Scientist: The target is human UPF0696 protein C11orf68: EDGFTAEHLAAEAMAADMDPWLVFDARTTPATELDAWLAKYPPSQVTRYGDPGSPNSEPVGWIAVYGQGYSPNSGDVQGLQAAWEALQTSGRPITPGTLRQLAITHHVLSGKWLMHLAPGFKLDHAWAGIARAVVEGQLQVAKVSPRAKEGGRQVICVYTDDFTDRLGVLEADSAIRAAGIKCLLTYKPDVYTYLGIYRANRWHLCPTLYESRFQLGGSARGSRVLDRANNVELT

The starting minibinder is: TEDEVRKLFEKLIKLFERAMKRVEELLKKAEEAAKNGDTETAEKYLEEALYLALKARLIIYILKELAEETGNEEFKRMAEEAKRIIEEAEKRLKEVEEKVKEARS

Modelled complex:
């Protein structure tokens, strides 16, 4: 029935990618200007299409913050896509290990922690904390969706450079928790996105690699992280 | 239903067309910047064009999956035409990339 929810979400994300973004770029903007920018553009008030009464008069696809050390590098995505096409006709099995090896071979190693929050103070506070962590250097780059007309949940994406570097991924989780964020986080490598592999796919691959659950007093780092592929707790 | 899949397919085709239009605009800007000796600007336009082309290729993968799941031959033909269009754009991307490299030297 609704087996295409992921495809609809992907289409909406692609449309947003092509609309203007509101960006605070720490590489070119002094950190002292961040608080004013956050106050001007809280994600619960920035609207997708610039509704009357919002701080934006034009469409906004994403609200983003780039850290001082952000250097975009998506890797050899064209080579990745070509190898993927060849693999599908080769008759060899397609497994999570196959995707991991393709990502390594073609240096498509980025991924992201995701969180979904309703519009309002909690979302704006969480975003402000993430944005400060990026500008201060604990995180590298993050984005948050603007408010939809219907007012559904919005998404914050916090990127990491290498999904195979568990320490780096866990350090990003810790930085998110240090910003006071207590909701469920899921981690998705970008390799799945670039190959069009979503939750309901014919290979039964799971694009969510890790889950992070806040745990007060239950773990040394304040969260419990599960490796979904191996059903193993990492923390 | 097939009506729901058709709406999604048409939405994706529109996104593909929008992406390809933007790629063409960026490639023209990259060529103009390179012609004026501003290779740094030309490289930035080229990077954005490459990014959008990769996203357009992703749209094609989704279109192919939808066509296969439904068995719809019209969807299959439309996905194949989109693939032909992106392949031509990728060829032009390489040509502009070489022009930018030549302008840098």
């Amino acid at each position: 029935e609704d087996g295409f929810t992921a495809e609809h979400l992907a289409a909406e994300a692609m449309a947003a990618d092509m609309d203007p973004w509101l960006v605070f770029d720490a590489r070119t903007t002094p950190a002292t200007e961040l608080d004013a920018w956050l106050a001007k553009y809280p994600p619960s008030q920035v609207t997708r299409y610039g509704d009357p009464g919002s701080p934006n008069s034009e469409p906004v696809g994403w609200i983003a913050v780039y850290g001082q050390g952000y250097s975009p590098n998506s890797g050899d995505v064209q080579g990745l896509q070509a190898a993927w096409e060849a693999l599908q006709t080769s008759g060899r099995p397609i497994t999570p290990g196959t995707l991991r090896q393709l990502a390594i071979t073609h240096h498509v190693l980025s991924g992201k922690w995701l969180m979904h929050l309703a519009p309002g103070f909690k979302l704006d506070h969480a975003w402000a904390g993430i944005a400060r962590a990026v500008v201060e250097g604990q995180l590298q780059v993050a984005k948050v969706s603007p408010r939809a007309k219907e007012g559904g949940r919005q998404v914050i994406c916090v990127y990491t450079d290498d999904f195979t570097d568990r320490l780096g991924v866990l350090e990003a989780d810790s930085a998110i928790r240090a910003a006071g964020i207590k909701c469920l986080l899921t981690y998705k490598p970008d390799v799945y996105t670039y190959l069009g592999i979503y939750r309901a796919n014919r290979w039964h691959l799971c694009p969510t690699l890790y889950e992070s659950r806040f745990q007060l007093g239950g773990s040394a780092r304040g969260s419990r992280v599960l490796d979904r592929a191996n059903n193993v707790e990492l923390t | 239903t097939e009506d729901e899949v058709r709406k999604l397919f048409e939405k994706l085709i529109k996104l593909f067309e929008r992406a390809m239009k933007r790629v063409e605009e960026l490639l023209k800007k990259a060529e103009e910047a390179a012609k004026n000796g501003d290779t740094e600007t030309a490289e930035k336009y080229l990077e954005e064009a490459l990014y959008l082309a990769l996203k357009a290729r992703l749209i094609i993968y989704i279109l192919k999956e939808l066509a296969e799941e439904t068995g719809n031959e019209e969807f299959k033909r439309m996905a194949e035409e989109a693939k032909r269009i992106i392949e031509e754009a990728e060829k032009r991307l390489k040509e502009v990339e070489e022009k930018v490299k030549e302008a840098r030297s």

Colleague: All structures and binding changes here are computed predictions, not measurements.

Scientist: Binder K11, on helix 1, rests against target A11. Following K11V, how does binding compare with the start?

Colleague: It is predicted to be worse, so the start remains our template. Valine only grazes target A11. Its shorter reach and poorer fit to a helical backbone may both count against it.

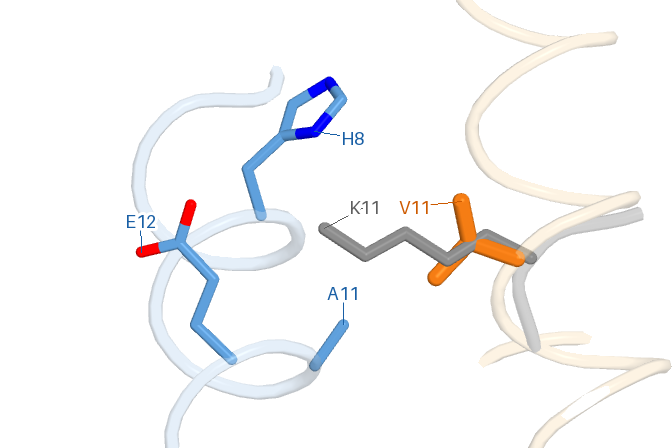
K11V beside target H8, A11 and E12, with the old side chain gray, the new one orange and target residues blue. These views use one predicted model apiece and draw its polar contacts as dashes; only those that persist from model to model count as bonds in the text.

Scientist: On helix 2, binder L50 and Y51 only brush target Q78 and D17, respectively. Would L50K with Y51W disrupt binding?

Colleague: No, predicted binding improves, and this becomes the template. Binder W51 lies against target D17, while K50 has no lasting partner. The larger ring may cover more surface, and lysine may suit an exposed site, but their effects aren't separated.

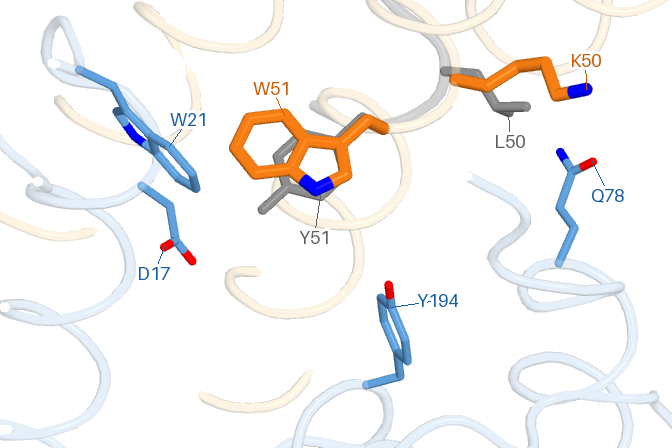
Y51W and L50K with target D17, W21, Q78 and Y194.

Scientist: Do K11A and W51Y, changing the residues against target A11 and D17, make a better binder?

Colleague: No, a worse one in the model, so neither is kept. Binder Y51 hydrogen-bonds to target D17, but the new alanine makes no steady contact. As with valine, lost reach at position 11 may contribute.

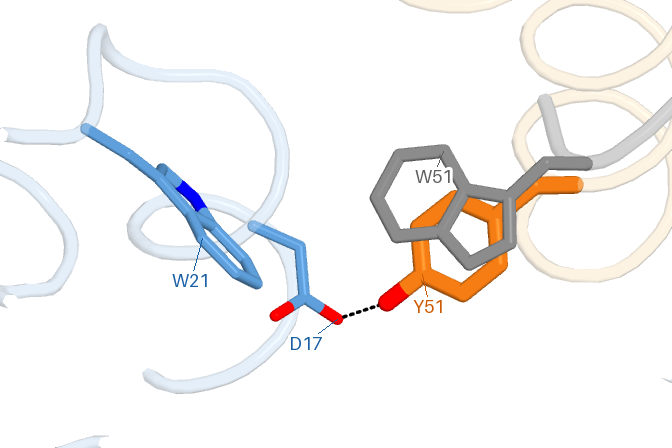
W51Y beside target D17 and W21.

Scientist: Binder Y61 touches target Q81, W84, E85 and L195, hydrogen-bonding to E85 and the Q81 backbone. Is Y61L, together with W51Y beside target D17, a downgrade?

Colleague: Yes, a predicted downgrade, and the template stays. Leucine retains target Q81 and L195 but loses W84, E85 and the hydrogen bonds, while binder Y51 only skims target D17 and W21. The partly polar site around position 61 probably suits a ring with a hydroxyl, though Y61L isn't tested alone.

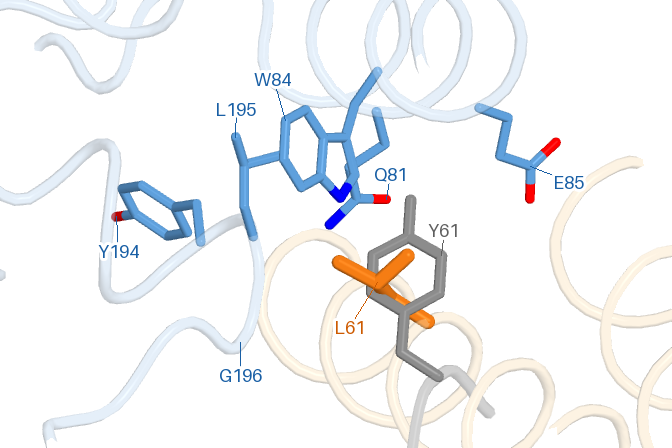
Y61L among target Q81, W84, E85 and L195.

Scientist: Binder L8 touches target E7 and H8, W51 meets target D17, and I59 meets target M14. Binder R57 lies against target Q81 and forms a salt bridge with E85. How does a design with L8N, W51R, R57S and I59Y compare?

Colleague: Its predicted binding is far worse, so we keep the template. Binder R51 pairs with target D17, S57 hydrogen-bonds to target Q81, and Y59 to the backbone of target A10 and M14. However, binder N8 loses target H8, and the position 57 salt bridge disappears. The new polar contacts may not repay those losses, but no single mutation can be blamed.

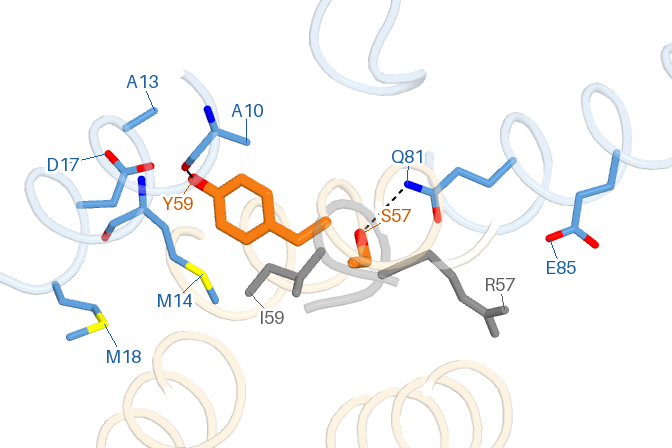
I59Y and R57S with target A10, M14, Q81 and E85.

Scientist: Would W51M alone, replacing the ring against target D17, disrupt binding?

Colleague: No, modelled binding looks undisturbed, and the template keeps W51. Methionine instead meets target S74, V77 and Y194, perhaps trading one patch for another of similar value.

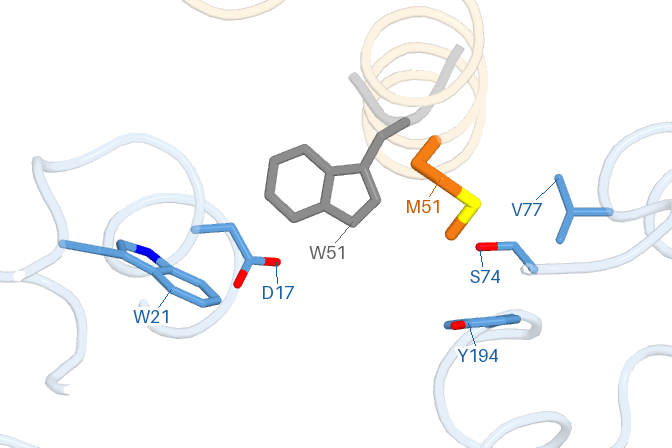
W51M with target D17, S74, V77 and Y194.

Scientist: Binder W51 touches target D17, K55 and E65 form salt bridges with target D17 and R202, and E90, on helix 3, grazes target Q78. Do W51Y, K55M, E65M and E90L make a better binder?

Colleague: Yes, they are predicted to, and all four enter the template. Binder M55 settles against target M14 and M18, and M65 against target F4 and E7. Binder Y51 hydrogen-bonds to target D17, while L90 still hardly reaches target Q78. Burying nonpolar surface plausibly outweighs salt bridges that compete with water, although the credit belongs to the set.

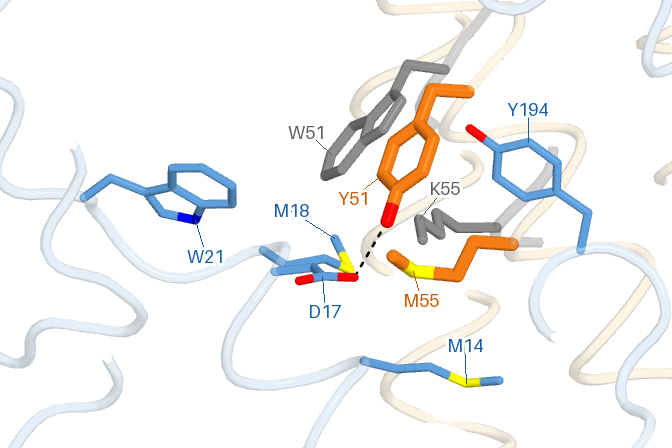
K55M and W51Y with target M14, D17, M18 and W21.

Scientist: Take M55K and M65E, replacing those methionines at target M14, M18, F4 and E7, plus L90M near target Q78. Is that a downgrade?

Colleague: Yes, a large one by prediction, and it is dropped. The salt bridges to target D17 and R202 return, and binder M90 contacts target Q78. These apparently cannot replace the nonpolar packing lost at positions 55 and 65.

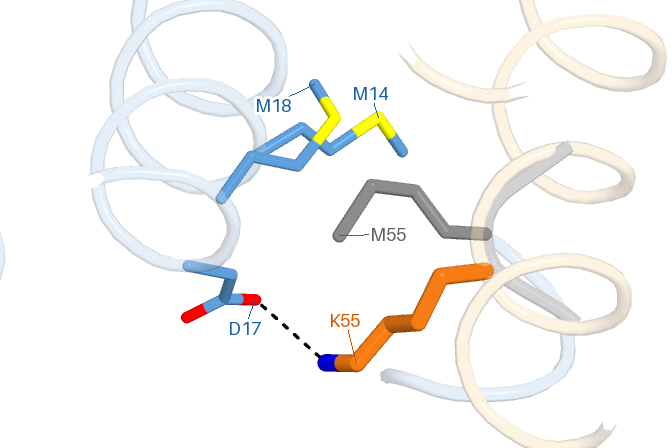
M55K beside target M14, D17 and M18.

Scientist: At the same sites, how does M55K, M65E and L90R compare with the template?

Colleague: It is expected to bind worse, so the template holds. Binder K55 pairs with target D17 and touches M14, while E65 and R90 merely brush target R202 and Q78. Lysine's hydrocarbon stem may recover some of methionine's packing, which could explain the smaller setback.

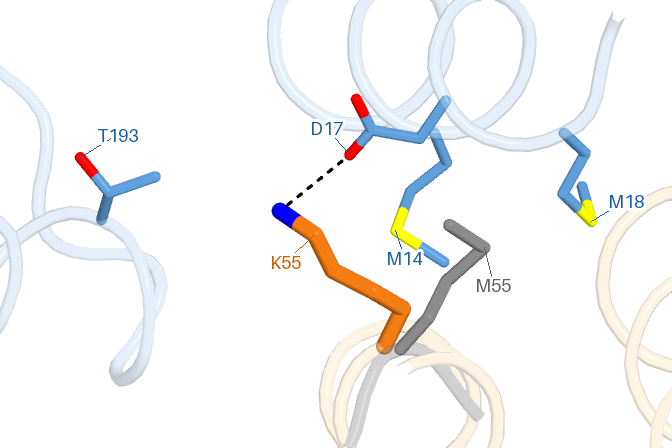
M55K with target M14, D17, M18 and T193.

Scientist: Binder L58, on helix 2, sits against target M14 and G196. Would L58I disrupt binding?

Colleague: No, it enhances predicted binding and joins the template. Isoleucine keeps target M14 and meets Y194 in place of G196. This mutation stands alone, so the gain is its own. Branching nearer the backbone probably fits this hydrophobic spot better.

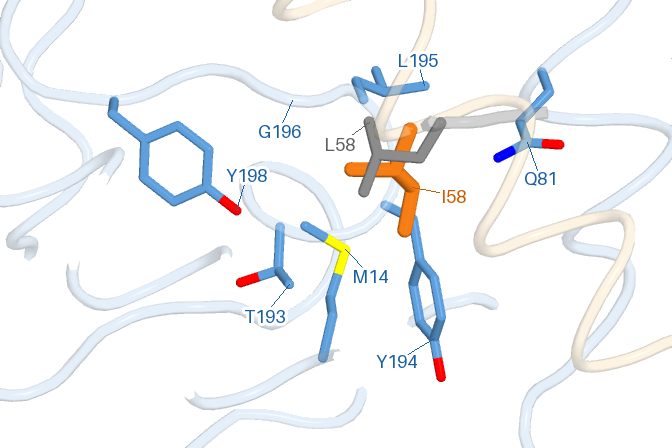
L58I among target M14, Y194, L195 and G196.

Scientist: Binder K64 has no stable target contact, and M65 touches target F4 and E7. Do K64E and M65E improve the binder?

Colleague: No, the prediction is about the same, and the template is unchanged. Binder E64 stays unengaged, while E65 makes a salt bridge and a backbone hydrogen bond with target R202. Position 65 seems to have two workable options, which points toward M55K as a cause of the earlier setbacks without isolating it.

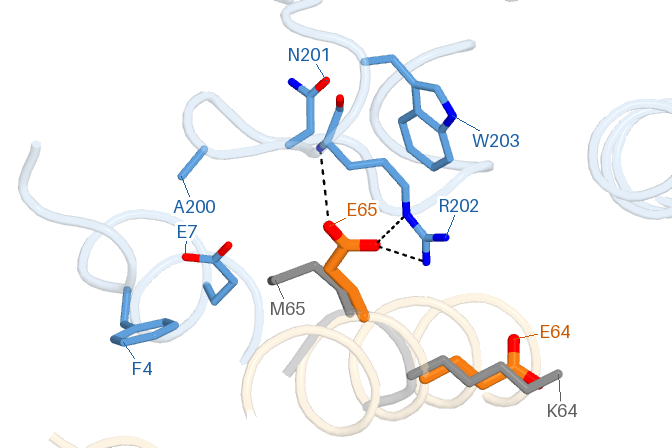
M65E and K64E with target F4, E7 and R202.

Scientist: Binder A19, on helix 1, touches target M18. Is A19M a downgrade?

Colleague: No, essentially a lateral move in the model, so alanine stays. Methionine reaches target M14 as well as M18, but binder M55 loses target M14. The two side chains may compete for one surface.

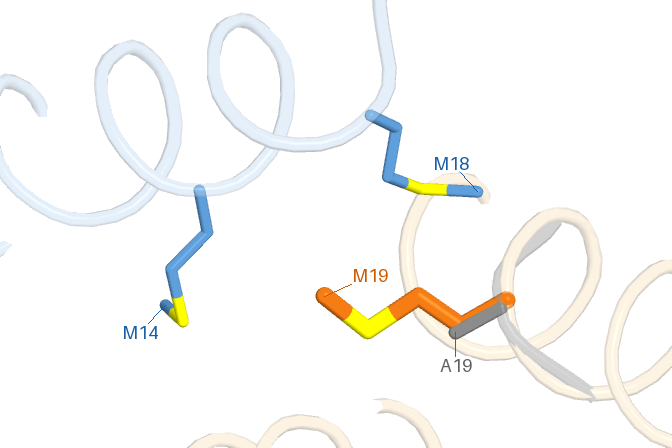
A19M beside target M14 and M18.

Scientist: Binder I58 contacts target M14 and Y194, M65 contacts target F4 and E7, and L90 now has no steady partner. How does binding compare after I58L, M65E and L90E?

Colleague: It is computed to be far worse, and none is kept. Binder L58 touches target M14, Y194 and L195, while E65 sits near the like charge of target E7. Repulsion may compound the loss of isoleucine's fit. Binder E90 stays off the target, so contacts don't explain any part it plays.

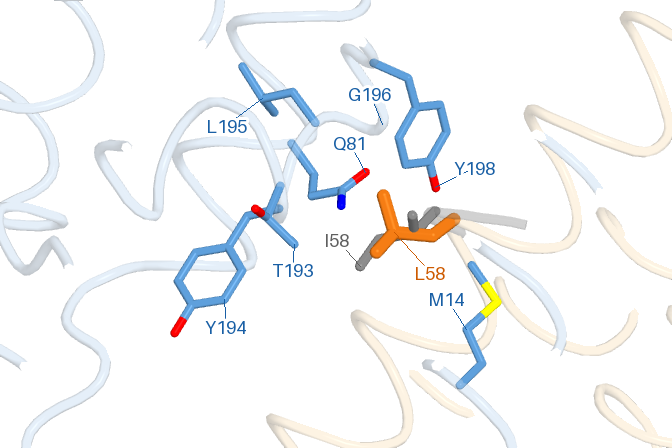
I58L among target M14, Y194 and L195.

Scientist: Binder T1, at the N-terminus, makes no lasting target contact. Would T1S disrupt binding?

Colleague: No, predicted binding is about the same, and T1 stays. Serine doesn't engage the target either, which is probably why.

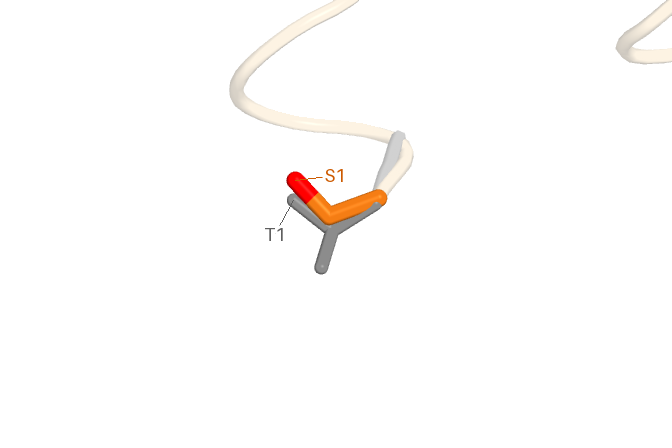
T1S, with no target residue close enough to be drawn.

Scientist: Which design is best overall?

Colleague: The one carrying L50K, K55M, L58I, E65M and E90L, with position 51 back at tyrosine. It is predicted to bind far better than the start, with a confidently modelled interface: TEDEVRKLFEKLIKLFERAMKRVEELLKKAEEAAKNGDTETAEKYLEEAKYLALMARIIIYILKMLAEETGNEEFKRMAEEAKRIIEEALKRLKEVEEKVKEARS

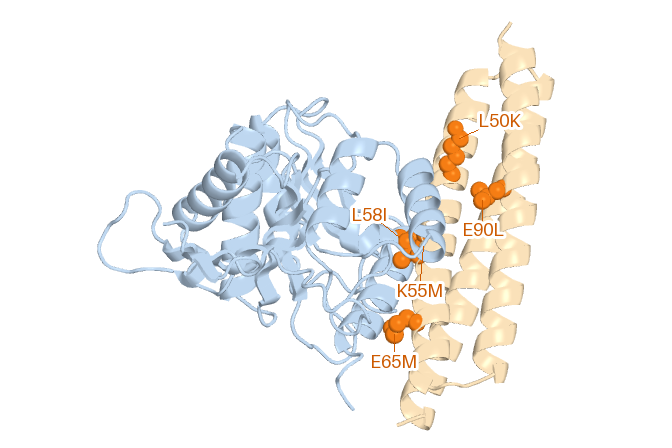
The final complex, with the target pale blue, the binder pale orange and side chains that differ from the start as orange spheres.

Scientist: What does this target want from a binder?

Colleague: The predictions favor a hydrophobic center, with binder L15 and M55 against target M14 and M18, and isoleucine rather than leucine at 58, against target M14 and Y194. Binder V5, L8, M65 and L66 cover target F4.

Around that center, they favor a long lysine at binder position 11, over target A11, and tyrosine at 61, hydrogen-bonding to target Q81 and E85. The best design also keeps salt bridges from binder R18, R57 and E68 to target D19, E85 and R202, though none is tested alone. Binder position 51 accommodates tyrosine, tryptophan or methionine.

They argue against shortening binder K11 and, from combined mutations, against lysine at 55 or leucine at 61. Glutamate at 65 is a risk: it can pair with target R202, but it can also end up beside target E7.